This site asks a binder to cover a small nonpolar patch while accommodating the charges around it. The target's helices expose alanines, an isoleucine, a valine and a phenylalanine, with a glutamine and several lysines close by. Alanine offers little surface to grip, so the binder has to fit closely and still find partners for those polar side chains.

Target, a bacterial ABM domain-containing protein: MTTLFVRHEVSDYTSWRKIYDAFHQVQKANGVTAEAVYRATDNPNDITVTHEFATLEAAQAFSKLEELKAAMSKGGVLGTPTVWFANKT

Starting design, a 92-residue minibinder: DKPLIEGFRKKLEKIRDAGKAQELLDSAASIFRDFFEENGYDVSGSTDIDKAGRAIAALDGDSDDDVIDMMVMIFAALLTEVKRAEAAAANN

Folding the sequences together gives this model.
């Protein structure tokens, strides 16, 4: 099981969360099996998202979707996200 | 599936152009469901459509064009899942 981690700051959490929630069906169609949203304790607009996938290949493909890039732009993501992958043990 | 996805977009644009953009937010689940059924897909038990409708309703501060773009992306994703379910049933 591979987890995609995406960390970025958002301009407004409530606005970002509405777009994130609307993206759920796109996540499911592209192989996301579980997700979670984390807000940093010292900056609640510093967001880390986890997406679980069956394979690294699926996680990598999802991270490159143009639909994801468009959703991030609509959601008010600031700067360039930090992205990494890890295997769940 | 490109012609079907484009047909869905055109339906939403007609609703917007008729001055009924609020219906996109208020009736998104029905709009998804009716379009699938009009095109021969049985989605009568879909909880994914209901969830998608609630998510669209939350976009009440967004432009009509952004709502349409999001609904089209969601429709394409729902269509993918419906076709997977049909393929799975056919292999039964």

Helix 4 of the starting binder supplies most of the interface. Its M70, I74, A77 and L78 lie across target I19, A22, Q25 and V26, and its M73 rests on target E67. At one end, binder D66 and D69 form salt bridges with target K74, and at the other, binder T80, E81 and R84 gather around target A29. Helix 3 and the following loop add packing and pair binder D48 with target K28 and binder D60 with target K18.

All structures here are predictions, and designs are ranked by a computational score, not by experiment. Each variant is built on the best design so far and compared with it.

## Trial 1: L78F, E81D, R84K

Making L78F, E81D and R84K together in helix 4 ranked far worse. Binder L78 had packed on target Q25 and binder E81 on target A29, whose backbone was hydrogen-bonded to binder R84. The variant had no confident pose. Each swap preserves chemical class but alters bulk or reach, which may matter in a close fit, though none can be blamed individually.

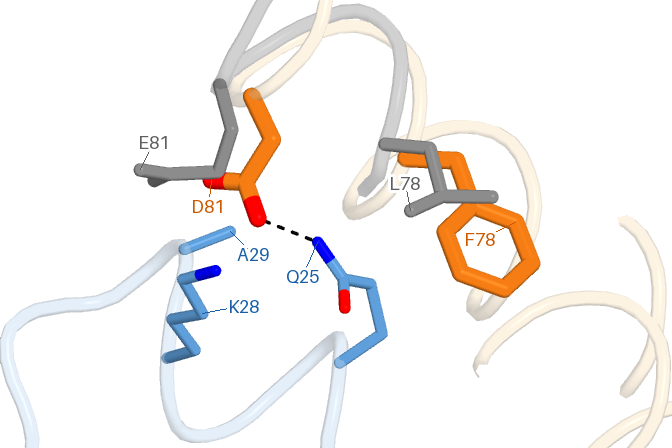
Binder E81D and L78F with target Q25, K28 and A29; in all close-ups, old side chains are gray, new ones orange and target residues blue. Only one of the repeated predictions is pictured each time, with dashes for its possible hydrogen bonds; only those that persist from model to model count as bonds in the text.

## Trial 2: D69S, M70L, R84V

The combination of D69S, M70L and R84V ranked far worse and could not be placed confidently. These helix 4 residues had provided a salt bridge to target K74, packing on target I19 and A22, and a hydrogen bond to the target A29 backbone, respectively. Serine has no charge, leucine is shorter than methionine, and valine's side chain cannot donate a hydrogen bond, so several supports may have failed together.

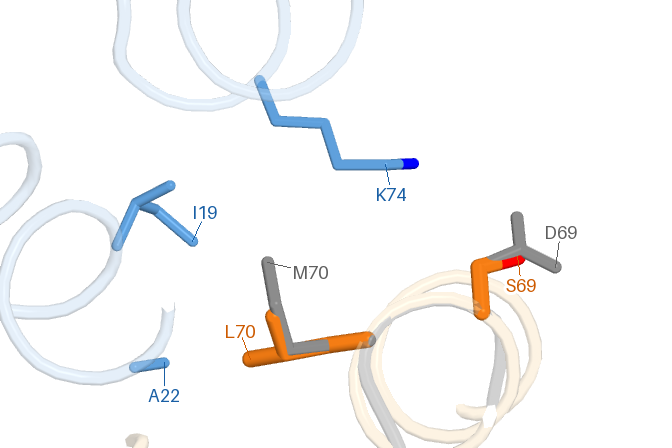
Binder M70L and D69S, laid onto the earlier design's pose, with target I19, A22 and K74.

## Trial 3: I74Y

I74Y alone ranked far worse. In the middle of the contact face of helix 4, binder I74 had packed against target A22 and Q25, whereas the tyrosine variant yielded no reliable pose. A residue facing alanine sits near the target backbone, and there is probably too little room here for a large, rigid ring.

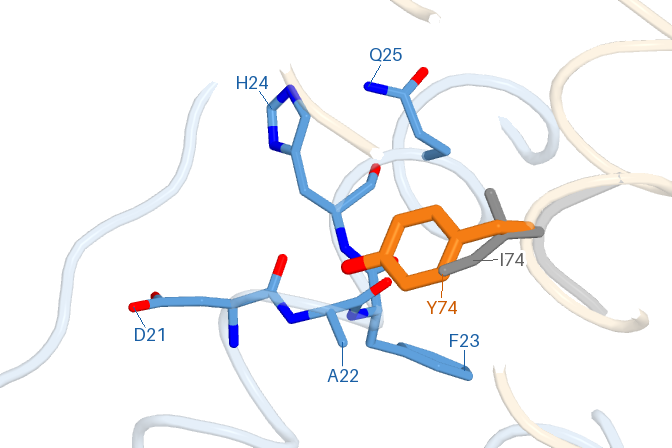
Binder I74Y, laid onto the earlier design's pose, with target D21, A22, F23, H24 and Q25.

## Trial 4: L59D, I74S

L59D with I74S ranked far worse, leaving no confident placement. Binder L59, in the loop, had leaned on target K18, and binder I74 on target A22 and Q25. Aspartate could in principle pair with lysine's charged tip, but it is a poor replacement for leucine along the hydrocarbon stem. Serine may be too short to span the gap that isoleucine filled. Either edit could account for the drop.

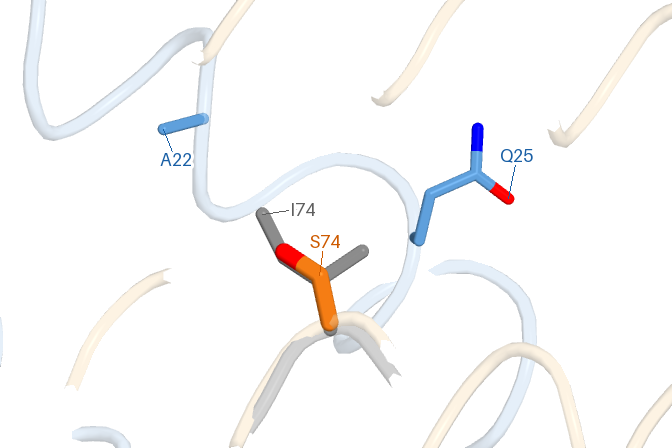
Binder I74S, laid onto the earlier design's pose, with target A22 and Q25.

## Trial 5: L59K

The single loop edit L59K ranked far worse. The leucine had packed on target K18, and with lysine in its place no confident complex was predicted. The likely cause is a positive charge placed beside another, compounded by the loss of a compact nonpolar contact.

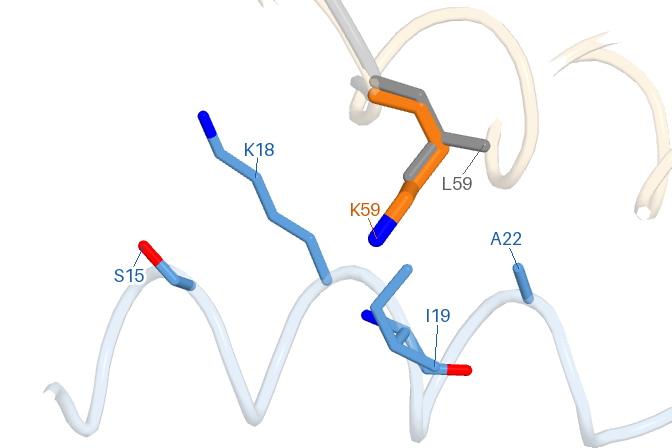
Binder L59K, laid onto the earlier design's pose, with target S15, K18, I19 and A22.

## Trial 6: D69S, A77Q

Pairing D69S with A77Q in helix 4 ranked far worse and gave no dependable pose. Binder D69 had both packed on target K74 and paired with its charge, while binder A77 sat against target Q25 and V26. Serine cannot keep the salt bridge, and glutamine may crowd a space suited to a methyl group. The two effects cannot be separated.

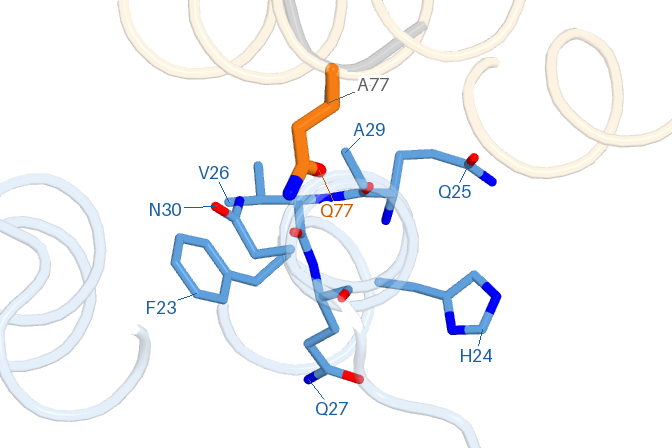
Binder A77Q, laid onto the earlier design's pose, with target F23, H24, Q25, V26, Q27, A29 and N30.

## Trial 7: A18S, E23L, E81K

A18S, E23L and E81K together ranked far worse, with no confident pose. Only binder E81 had a steady contact, packing on target A29, and a lysine there could be repelled by neighboring target K28. Binder A18 in helix 1 and E23 in helix 2 did not consistently touch the target, but changing them might have affected the binder's own fold.

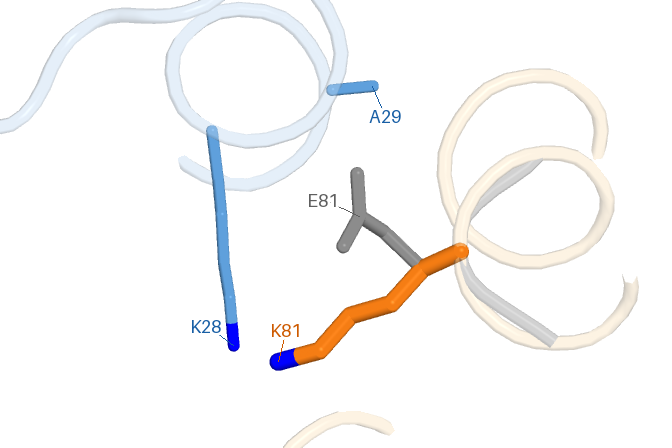
Binder E81K, laid onto the earlier design's pose, with target K28 and A29.

## Trial 8: K51D

The charge reversal K51D in helix 3 ranked far better and became the running best. The lysine had packed on target H24, whereas the aspartate only grazes target Q25. New packing appeared elsewhere, between binder D66 and target K74 and between binder M70 and target F23. The aspartate's own contacts do not explain the rise. Plausibly, replacing a positive charge with a negative one lets the binder settle more readily against a lysine-rich surface.

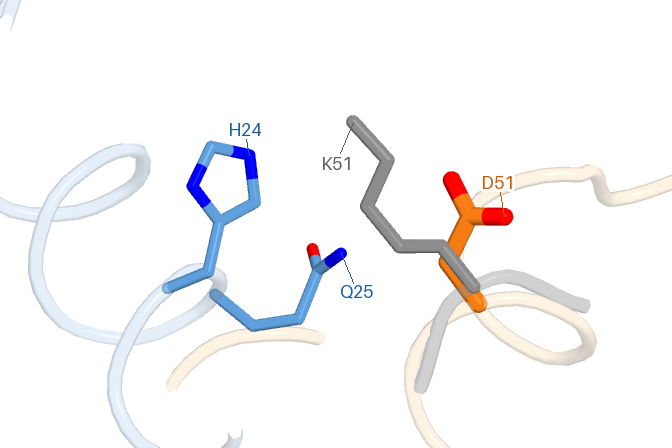
Binder K51D with target H24 and Q25.

## Trial 9: D48N, D60I

D48N with D60I ranked far worse, and the binder could not be positioned with confidence. Binder D48 in helix 3 had formed a salt bridge with target K28, and binder D60 in the loop another with target K18. Removing both charges at once may have cost too much. Asparagine can still hydrogen-bond to lysine and isoleucine's side chain cannot, but this trial isolates neither edit.

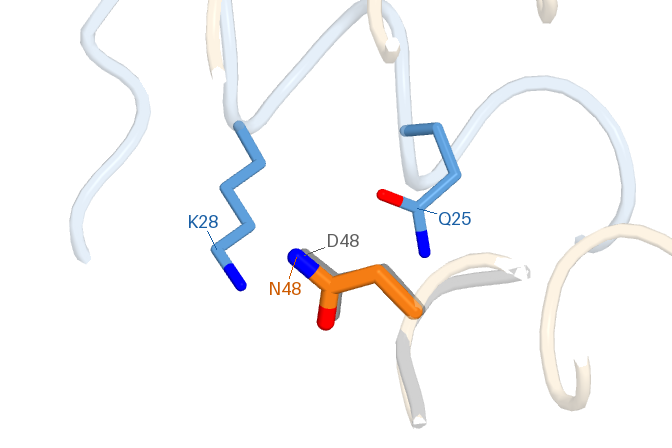
Binder D48N, laid onto the earlier design's pose, with target Q25 and K28.

## Trial 10: D60Q, M73Y

D60Q with M73Y ranked far worse. Binder Q60 barely reached target K18, and the salt bridge passed to binder D62 in the same loop. In helix 4, Y73 packed on target E67 as methionine had, but binder D69 lost both its packing and its salt bridge with target K74, and binder M70 came off target I19. The larger ring may have displaced the helix, although the altered loop could also be responsible.

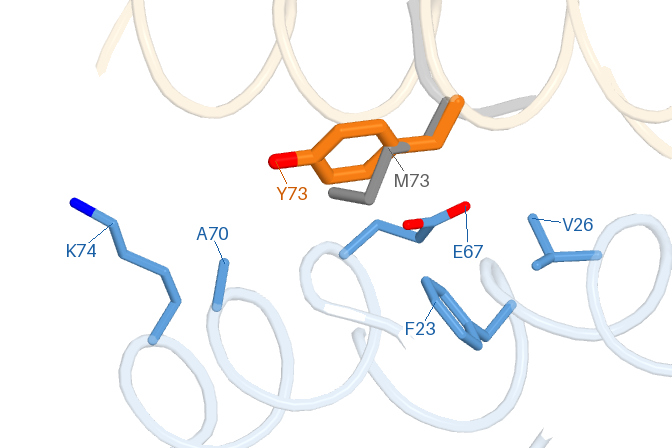
Binder M73Y with target F23, V26, E67, A70 and K74.

## Trial 11: P3A, D51E

P3A with D51E ranked worse. Binder position 3, in helix 1, made no steady target contact with either residue. Where binder D51 had brushed target Q25, the longer E51 hydrogen-bonded to target H24, while binder D69 stopped packing on target K74 and binder M70 on target F23. The lost packing may have outweighed the new bond, but which edit caused it is unresolved.

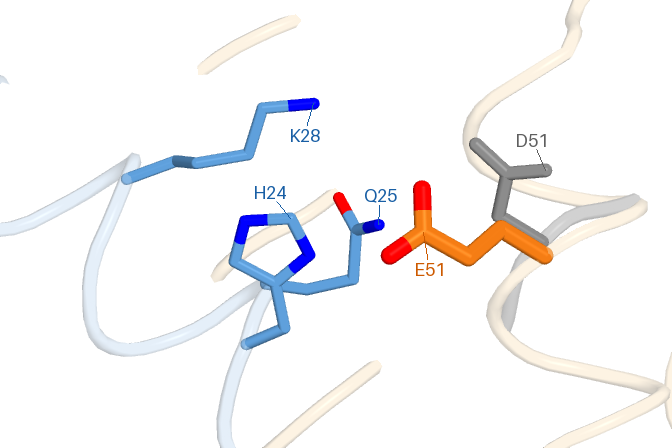
Binder D51E with target H24, Q25 and K28.

## Trial 12: D48Q, A52D, M73H

D48Q, A52D and M73H ranked far worse as a set and produced no reliable pose. Binder D48 had packed on target Q25 and paired with target K28, binder A52 had barely met target Q25, and binder M73 had rested on target E67. A lost salt bridge, a carboxylate in a tight space and a polar ring replacing a flexible chain are all possible causes.

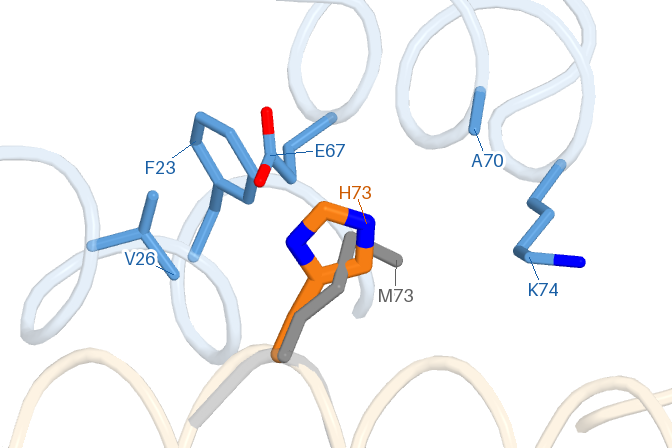
Binder M73H, laid onto the earlier design's pose, with target F23, V26, E67, A70 and K74.

## Trial 13: A58Q, D62F, E81L

A58Q, D62F and E81L together ranked better and took the lead. In the binder's loop, D62 had scarcely touched target I19, whereas F62 packed on target S15 and I19. In helix 4, L81 kept the glutamate's contact with target A29 and added target Q25 and K28. Binder position 58, in helix 3, only brushed target K18 before and after.

Binder L59 also reached target A22, although binder I74 and A77 no longer packed on target Q25. Wider nonpolar coverage at both ends of the patch is a reasonable explanation, but the credit belongs to the set.

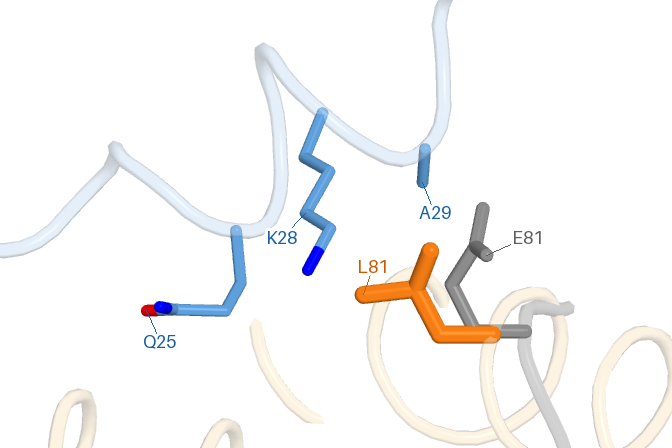
Binder E81L with target Q25, K28 and A29.

## Trial 14: D51E

D51E, now by itself, ranked about the same, so the running best was kept. Glutamate turned a glancing contact with target Q25 into a hydrogen bond, and binder M73 gained packing on target A71. Either acid seems acceptable in this background, which suggests that charge matters more at binder position 51 than a particular hydrogen bond.

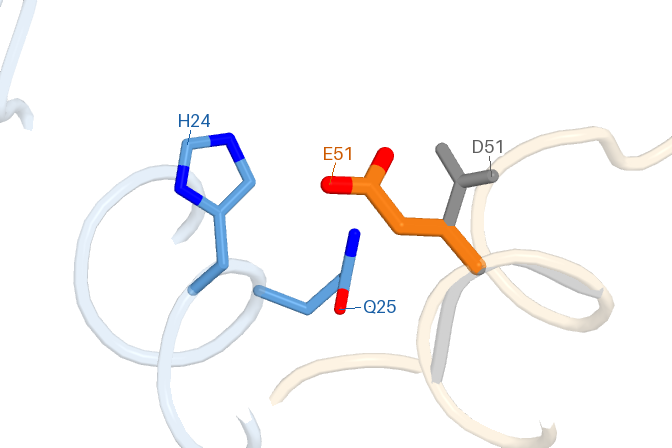
Binder D51E with target H24 and Q25.

## Trial 15: T80L, R84M

T80L with R84M, toward the end of helix 4, ranked far worse. Binder L80 packed on target A29 as threonine had. Binder R84 had packed on that alanine and hydrogen-bonded to its backbone, but M84 made no steady contact. Farther away, binder L59 left target A22, and binder D60 and D69 lost their salt bridges to target K18 and K74. The arginine may help hold the whole binder in register, though the bulkier leucine could also have shifted it.

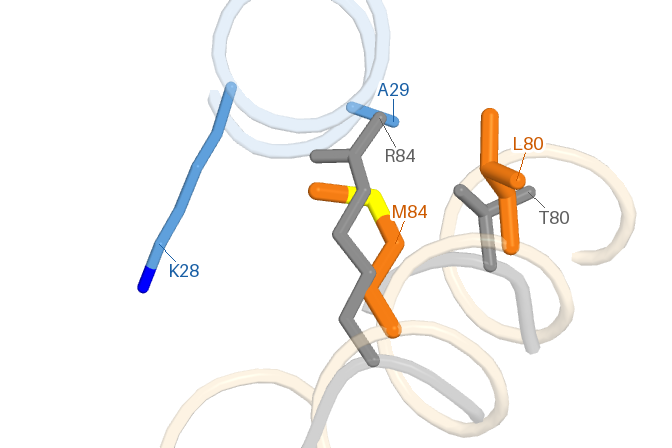
Binder T80L and R84M with target K28 and A29.

## Trial 16: D48N, I74N

D48N with I74N ranked better and replaced the running best. In helix 3, N48 kept the packing on target Q25, added a backbone hydrogen bond with it, and exchanged the salt bridge to target K28 for a hydrogen bond. In helix 4, I74 had been packing on target A22 and F23, whereas N74 hydrogen-bonded to the target A22 backbone. Binder A77 regained target Q25.

Asparagine may fit at binder position 74 because it is much smaller than tyrosine yet reaches farther than serine. Neither edit was tested alone, so their shares are unknown.

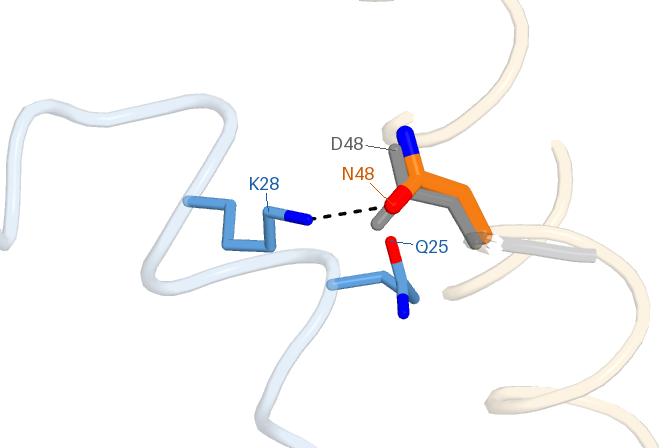
Binder D48N with target Q25 and K28.

## The resulting design

The best design overall is that of trial 16, which ranked far better than the start and has a confidently predicted interface. It carries D48N, K51D, A58Q, D62F, I74N and E81L.

Final sequence: DKPLIEGFRKKLEKIRDAGKAQELLDSAASIFRDFFEENGYDVSGSTNIDDAGRAIAQLDGFSDDDVIDMMVMNFAALLTLVKRAEAAAANN

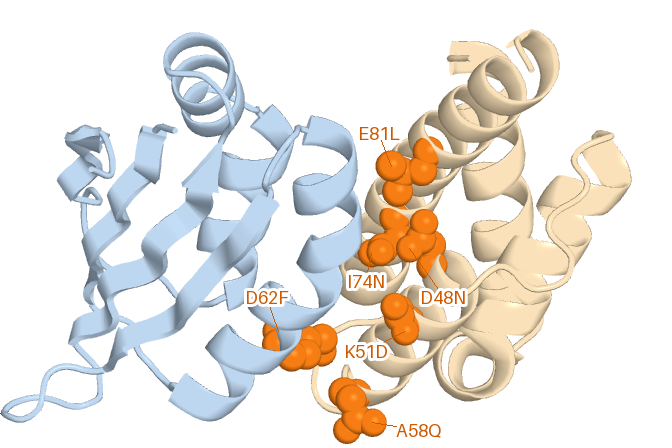
The whole final complex, with the target pale blue, the binder pale orange and side chains that differ from the start as orange spheres.

## What the target wants

The predictions favor nonpolar coverage of the target from S15 to A29. Binder L59, F62 and M70 cover the end around target K18, I19 and A22, binder M73 lies on target F23 and E67, and binder L78 and L81 continue over target Q25, K28 and A29. Closely fitting positions carry small or medium side chains, namely binder A55, A77, T80 and N74, the last with an amide that reaches the target backbone.

Around this patch, the favored design meets target K18 with binder D60 and target K74 with binder D66 and D69, while neutral N48 on the binder suffices for target K28. Binder R84 secures the far end through the target A29 backbone. An acid in place of lysine at binder position 51 is the only improvement traced to a single edit.

The clearest things to avoid are lysine at binder positions 51 and 59 and a bulky ring at binder position 74. Combined edits also argue, less directly, against removing the binder's acids at 60 and 69, replacing its M73 or R84, enlarging its A77, or placing a positive charge at its position 81.